A lysine on a loop of the target, a DUF4174 domain-containing protein from Sphingobacteriaceae, reached between the heavy and light chains of an antibody Fv. All structures and binding effects described here were predicted by a model, and none is an experimental finding.

Target: MNKLTLSILILIFSTLQSSAQQNNKREIWLFTPDADNASFITQKSALTDAAGLNERDLIVHEVVGVKANQTKFKKYKAAAKTFTFILIGKDGGEKLRSNQPISKEKLYRTVDDMPMRKSEMKRQKP

Starting Fv: VH: EVQLQESGPGLAKPSQTLSLTCSVTGSSITKDFWNWIRKFPGNKLEYMGYIFSNGDTEYNPSLKSQISITRDTSKNHYYLQLNSVTTEDTATYYCARTDKNPGGMDVWGTGTTVTVSS VL: DIVLTQSPASLPVSLGQRATISCRASKSDGDDFNSPVHWYQQKPGQPPKPLIYLASKLASGVPARFSGSGSGTDFTLNIHPVEEEDAATYYCQHYFGDGDTFGGGTKLEIK

Computed backbone of the complex, before any changes:
Amino acid sequence: MNKLTLSILILIFSTLQSSAQQNNKREIWLFTPDADNASFITQKSALTDAAGLNERDLIVHEVVGVKANQTKFKKYKAAAKTFTFILIGKDGGEKLRSNQPISKEKLYRTVDDMPMRKSEMKRQKP
Amino acid sequence: EVQLQESGPGLAKPSQTLSLTCSVTGSSITKDFWNWIRKFPGNKLEYMGYIFSNGDTEYNPSLKSQISITRDTSKNHYYLQLNSVTTEDTATYYCARTDKNPGGMDVWGTGTTVTVSS
Amino acid sequence: DIVLTQSPASLPVSLGQRATISCRASKSDGDDFNSPVHWYQQKPGQPPKPLIYLASKLASGVPARFSGSGSGTDFTLNIHPVEEEDAATYYCQHYFGDGDTFGGGTKLEIK
């Protein structure tokens, strides 16, 4: 699938989502084989800024253990044997995926560069 | 410092059960993933399955009716059992650890060759 | 199930040149997936050794002349410049639930 075709599919999907009026939250999904995974621990330490997360409507889901969560690992296409970070926008689209921790700065820059987020920031600053 | 060593019979007859041992030193098998892989004549590798730190196992679907991976945490050994072998199971068998960060097979045993023949 | 197709199967290359090895993942039901691969090197009489994790992260002790790239379904291992010690068979591996697989291997030969 080329970049032009992908762009058209994303636009069509965004239109369908606006009619569904579903998600008021941006979702961070963390996948790990167990709680002792070093990348998972590092990632959680980067997500301790409650005010910054709340300002951006970010919520965090933690999926710990492969066998107990096979359906979620498969649904999000998370690698079974390592850490995966996924960011899902309000339109339900995947915006970021990494098998390494994402810094707070990169997370916020990624969210703050979204068109919907830019509109939100204008409404929040009188 | 982490070392794995396979041991097994070297020779097996068709229809027998093949039993292999992986002896692990330098790390506990109650951490990370512990795998079995085999290499056929012709240099094709086949992933066979793993046992995870908590005892959970997953197997290659093509082997699911024949394979069992177990462990003895007091000896720090884990095992491969392959039932009803044929000459097509002739291979070099490796045990390997997957470190869950970054998730690749970072330490391998030296391999043990098993020939299945009448 | 996921199939990993490596190409070429045999790769003769001169010292100092670039070797490029391809690994393509496909799923039998045609579904898209996004999962990294690992790369391994195996010399005769030795077990495989890790080279690259997660498509592009060099394993410990691996020289910088090895590099990996790619995402989605298409991945590449590059060796530049090729040295005599690089004669080996190279394998990609995919991790995805119960679908862990190896590519068929690429034998790198020094001309």
């Amino acid at each position: 699938m080329n970049k032009l075709t992908l762009s058209i599919l994303i636009l069509i999907f965004s239109t369908l989502q606006s009619s569904a009026q579903q998600n008021n939250k941006r979702e961070i999904w963390l996948f790990t084989p167990d709680a002792d995974n070093a990348s998972f621990i590092t990632q959680k330490s980067a997500l301790t800024d409650a005010a910054g997360l709340n300002e951006r409507d970010l919520i965090v889901h933690e999926v710990v253990g492969v066998k107990a969560n096979q359906t979620k690992f498969k649904k999000y296409k998370a690698a079974a044997k390592t850490f995966t970070f996924i960011l899902i926008g309000k339109d339900g689209g995947e915006k970021l995926r990494s098998n390494q921790p994402i810094s707070k700065e990169k997370l916020y820059r990624t969210v703050d560069d979204m068109p919907m987020r830019k509109s939100e920031m204008k409404r929040q600053k009188p | 410092e982490v070392q794995l060593q396979e041991s097994g019979p070297g020779l097996a007859k068709p229809s027998q059960t093949l039993s292999l041992t992986c002896s692990v030193t330098g790390s506990s098998i109650t951490k990370d993933f512990w795998n079995w892989i085999r290499k056929f004549p012709g240099n094709k590798l086949e992933y066979m399955g793993y046992i995870f730190s908590n005892g959970d196992t997953e197997y290659n679907p093509s082997l699911k009716s024949q394979i069992s991976i177990t462990r003895d945490t007091s000896k720090n050994h884990y095992y491969l059992q392959l039932n009803s072998v044929t000459t097509e199971d002739t291979a070099t068998y490796y045990c390997a650890r997957t470190d869950k960060n970054p998730g690749g097979m970072d330490v391998w045993g030296t391999g043990t060759t098993v020939t299945v023949s009448s | 199930d996921i199939v990993l197709t490596q190409s070429p199967a045999s790769l003769p290359v001169s010292l100092g040149q670039r070797a490029t090895i391809s690994c393509r993942a496909s799923k039998s039901d045609g579904d898209d997936f996004n999962s990294p691969v690992h790369w391994y090197q195996q010399k005769p009489g030795q077990p495989p050794k890790p080279l690259i994790y997660l498509a592009s992260k060099l394993a410990s002790g691996v020289p910088a002349r090895f590099s990996g790239s790619g995402s989605g379904t298409d991945f590449t291992l590059n060796i530049h410049p090729v040295e005599e010690e690089d004669a080996a068979t190279y394998y990609c591996q995919h991790y995805f639930g119960d679908g862990d697989t190896f590519g068929g291997g690429t034998k790198l030969e020094i001309k």

Numbering is sequential along each chain, and binder residues are marked heavy or light. The lysine, target K81, lay against heavy F33, Y50 and T98 and light Y95. It hydrogen-bonded to heavy N35 and Y47 and formed a salt bridge with light D100. Each variant was made from the running best, initially this Fv.

## Variant 1

Heavy E58L, K100Y and G103N together scored far below the running best. Heavy E58 had hydrogen-bonded to target Q70, heavy K100 had paired with target D34, and heavy G103 had grazed target K81 and T82. No reliable pose emerged, perhaps because polar partners were removed while bulk was added beside the target loop.

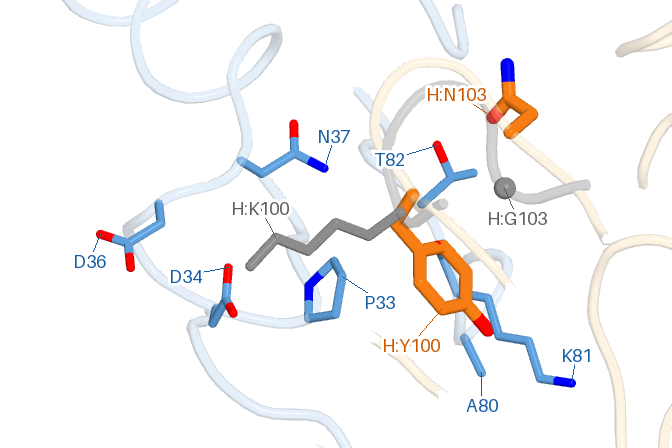
Heavy K100Y and G103N overlaid on the earlier pose near target D34, K81 and T82, with old side chains gray, new ones orange and target residues blue. In every panel, a dashed line is a polar contact in that particular model; only those that persist from model to model count as bonds in the text.

## Variant 2

Heavy F52M and D56E brought a large predicted loss. In CDR-H2, F52 had rested on target P33 and D34, and heavy D56 on target K67. The model could not place this variant with confidence. Aromatic rings fit well against proline, so flexible methionine may have been a poor substitute.

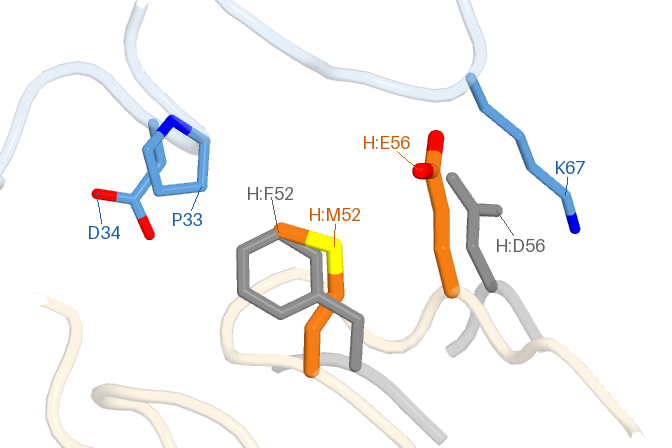
Heavy F52M and D56E beside target P33, D34 and K67.

## Variant 3

With heavy N101W and light F33W, the Fv ranked far lower. The asparagine had hydrogen-bonded to target S39, and the phenylalanine had lain against target K77. The tryptophans may have been too bulky, but the new pose was too uncertain to tell.

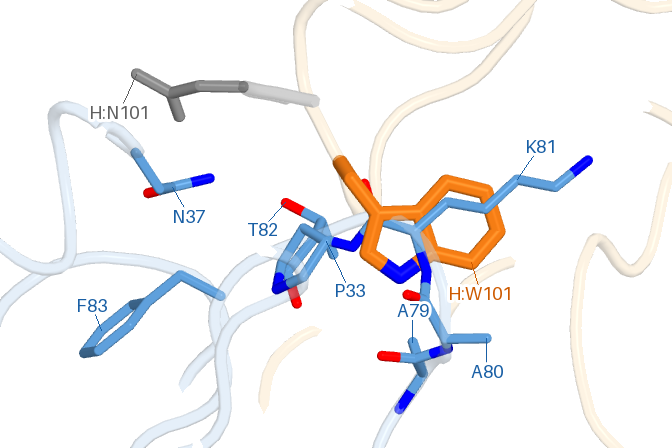
Heavy N101W overlaid on the earlier pose near target N37, T82 and F83.

## Variant 4

Heavy N101I with light Y95D and F96V was predicted to impair binding. The Fv adopted a different pose, with heavy I101 against target Y76, K77, I88 and E94. Light V96 met target K74 and K75 instead of K77, and light D95 had no stable partner. The rearrangement obscured each replacement's own effect.

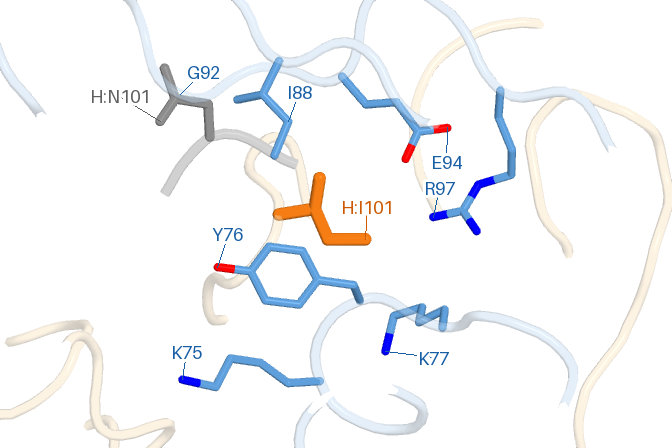
Heavy N101I near target Y76, K77, I88 and E94, with the old binder overlaid on the new pose.

## Variant 5

Heavy F52G and light Y95K made the Fv far less likely to bind, by the model. The rings that had met target P33 and K81 were gone, and no dependable pose remained. Glycine probably left a gap, while the new lysine may have repelled target K81.

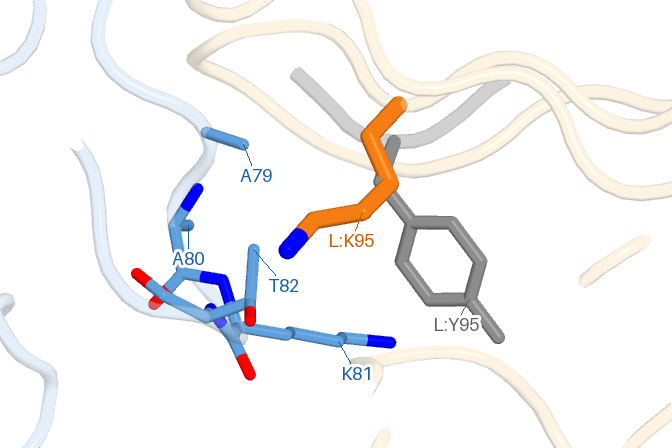
Light Y95K overlaid on the earlier pose beside target A79 through T82.

## Variant 6

Heavy T98W and light D100W scored far below the running best. Both original residues had touched target K81, the aspartate balancing its charge. The new contacts could not be trusted, but large neutral rings plausibly crowded the lysine's pocket while removing its countercharge.

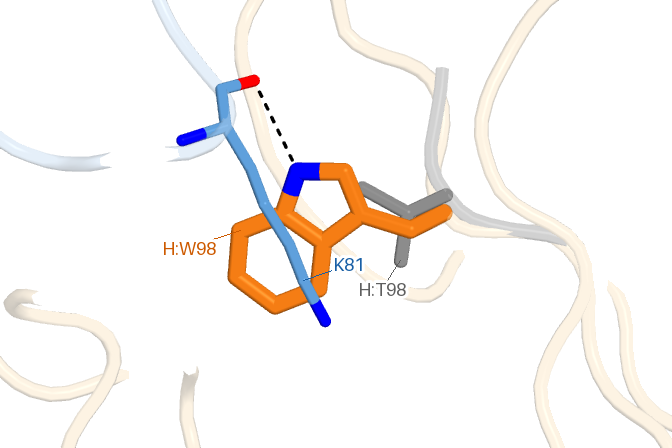
Heavy T98W beside target K81.

## Variant 7

Heavy F33E and T98E with light F33Q gave a large predicted loss. Heavy F33 had spanned target P33 and K81, heavy T98 had flanked that lysine, and light F33 had met target K77. The pose became uncertain. Acids can attract a lysine's tip, but may have been poor substitutes for packing along its hydrocarbon stem.

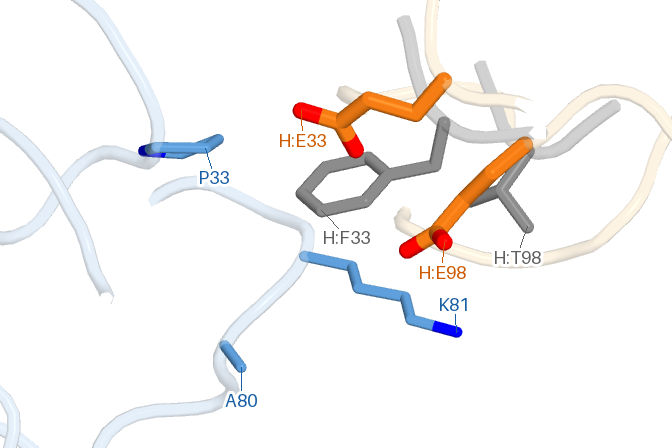
Heavy F33E and T98E overlaid on the earlier pose near target P33 and K81.

## Variant 8

Combining heavy F33P and Y50R with light D32T ranked far lower. Aromatic walls around target K81 gave way to proline and a like charge, which probably disrupted the pocket. Light D32 had made a backbone hydrogen bond with target K77, whose fate was unclear without a credible pose.

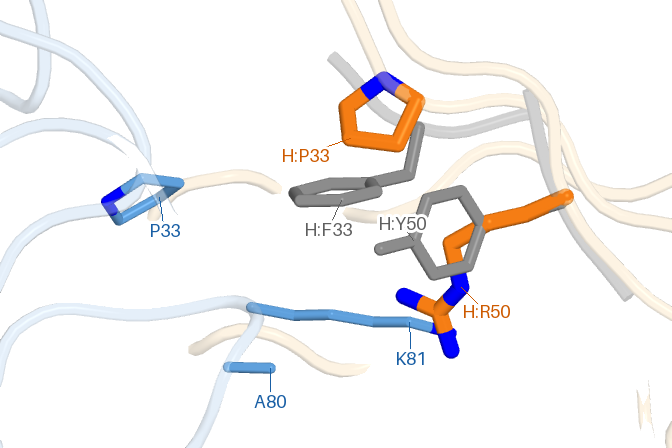
Heavy F33P and Y50R overlaid on the earlier pose near target P33, A80 and K81.

## Variant 9

Heavy S53I and N101P with light G97R were predicted to impair binding severely. Heavy N101 had bonded to target S39, while heavy S53 and light G97 had only brushed target D34 and A80, respectively. The model found no convincing placement. Adding proline and removing glycine may have distorted the CDR3 loops.

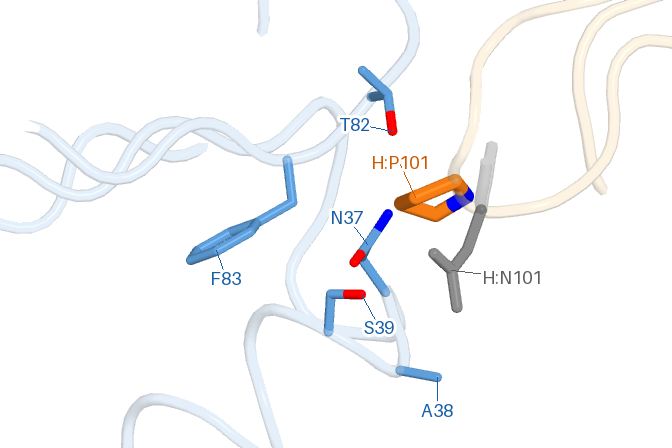
Heavy N101P overlaid on the earlier pose near target N37, S39 and T82.

## Variant 10

Heavy K100Q with light Y95D and D98L scored above the running best, and all were carried forward. Heavy Q100 traded the salt bridge with target D34 for hydrogen bonds to target D34 and N37, keeping the backbone bonds. Light L98 reached target Q70, where aspartate had made no lasting contact.

Where tyrosine had simply leaned on target K81, light D95 hydrogen-bonded to the backbone of target A80 and K81. A short carboxylate suits a loop's backbone NH groups. Still, the same replacement had appeared in the lower-ranking variant 4, and the gain belonged to the combination.

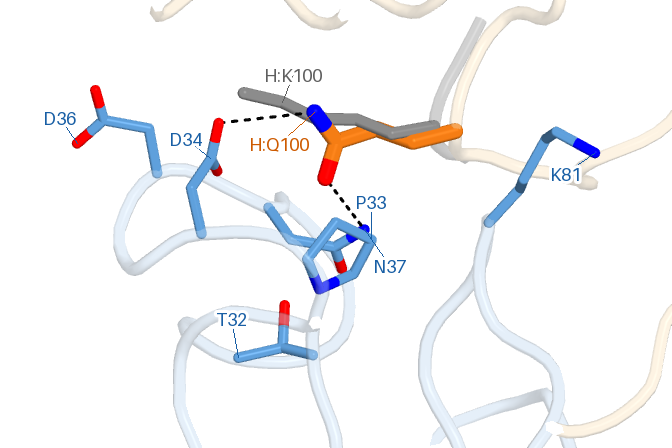
Heavy K100Q beside target P33, D34 and N37.

## Variant 11

Heavy N35D with light N34D and P36T ranked far below the new running best. Heavy N35 had only skimmed target K81 in that design, light N34 had grazed target K77, E94 and R97, and light P36 had rested on target N99. No clear pose survived. Losing proline may have loosened CDR-L1, or the new charges may have been costly to bury.

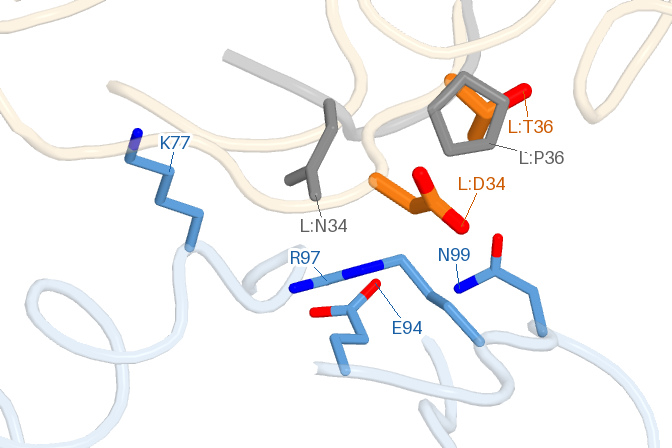
Light N34D and P36T overlaid on the earlier pose near target K77, E94, R97 and N99.

## Variant 12

Light F96Y and G99D produced a predicted gain, and both joined the running best. Light Y96 lay against target K77, whereas phenylalanine had by then only brushed target A78 and A79. Light L98 gained a nonpolar neighbor in target F73, while light D32 lost its backbone bond with target K77. Light position 99 made no consistent contact before or after, so the contacts did not explain its role.

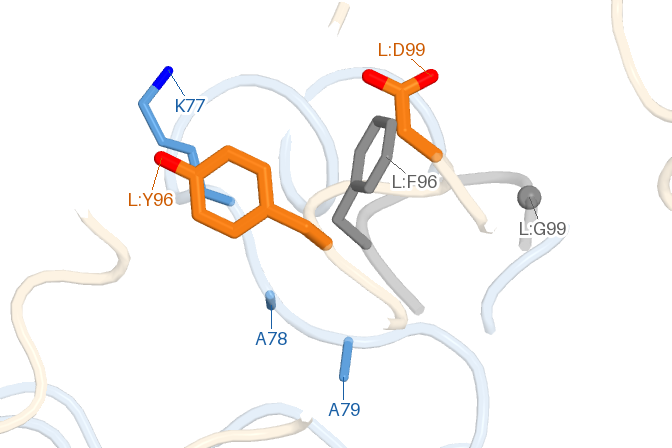
Light F96Y and G99D with target K77, A78 and A79.

## Variant 13

Heavy F33R with light D31W and Y96E left the Fv much less likely to bind, by the model. Charged side chains displaced the rings on target P33, K81 and K77, while light D31 had had no regular partner to lose. The pose was unresolved, leaving lost aromatic packing as a plausible cause.

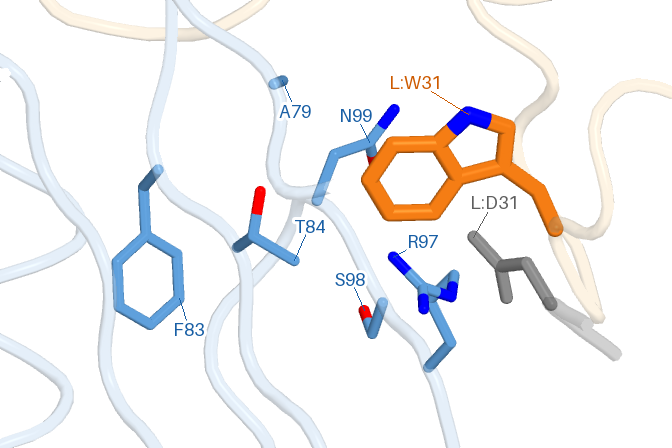
Light D31W near target F83, R97 and N99.

## Variant 14

Heavy F33M and Y50F with light D95Y scored far below the running best. Both heavy residues still touched target K81, but methionine missed target P33. Light Y95 met target A79 and T82 without the aspartate's bonds to the backbone, and heavy F52 and Q100 lost contacts with target D34. These losses apparently outweighed new hydrogen bonds to target S39 and A80.

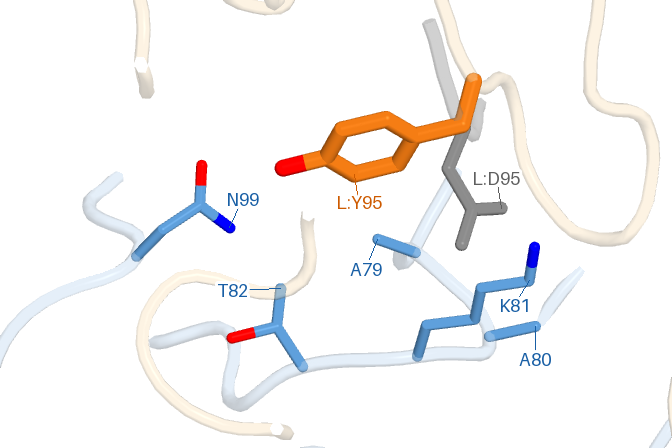
Light D95Y beside target A79, A80, K81 and T82.

## Variant 15

Heavy Q100K with light Y96F and L98D, all returns to starting residues, ranked lower. Heavy K100 formed salt bridges with target D34 and D36, and light F96 still touched target K77. Light D98 paired with target K74 but gave up leucine's packing across target Q70, F73, K74 and A80, and light D95 lost part of its hold on the loop. Salt bridges compete with water, which may explain why they did not compensate.

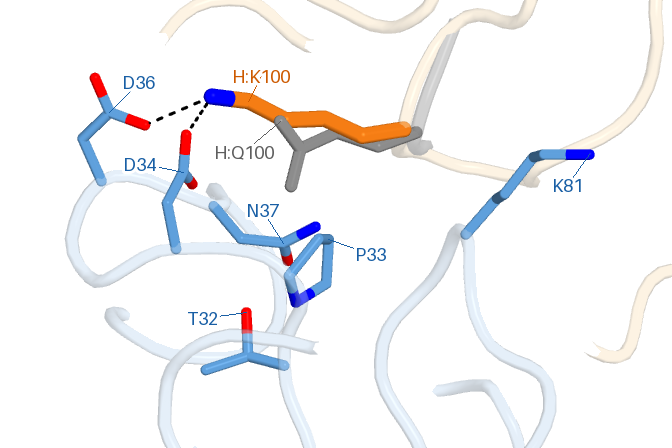
Heavy Q100K beside target D34, D36 and N37.

## The final design

Variant 12 was the overall best and ranked far higher than the start. It carried heavy K100Q and light Y95D, F96Y, D98L and G99D.

Final Fv: VH: EVQLQESGPGLAKPSQTLSLTCSVTGSSITKDFWNWIRKFPGNKLEYMGYIFSNGDTEYNPSLKSQISITRDTSKNHYYLQLNSVTTEDTATYYCARTDQNPGGMDVWGTGTTVTVSS VL: DIVLTQSPASLPVSLGQRATISCRASKSDGDDFNSPVHWYQQKPGQPPKPLIYLASKLASGVPARFSGSGSGTDFTLNIHPVEEEDAATYYCQHDYGLDDTFGGGTKLEIK

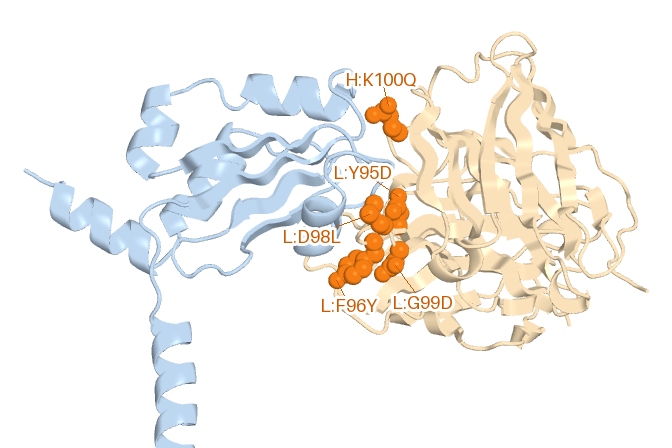
The final complex, with the target pale blue, the binder pale orange and side chains that differ from the start as orange spheres.

## What the predictions favored

The predictions favored an intact pocket for target K81: aromatic walls at heavy F33 and Y50, compact heavy T98, hydrogen-bonding partners at heavy N35 and Y47, and a countercharge at light D100. Nearby, the ring of heavy F52 covered target P33 and D34, and polar heavy E58 reached target Q70.

Around that core, they favored a neutral amide at heavy 100 for target D34 and N37, a short acid at light 95 for the backbone of target A80 and K81, an aromatic at light 96 for target K77, and a nonpolar side chain at light 98 for the target helix around F73. Every variant combined replacements, so these individual preferences remain inferences.

The model disfavored combinations that stripped away aromatic contacts, put bulk or positive charge beside target K81, or traded close packing for extra charge pairs.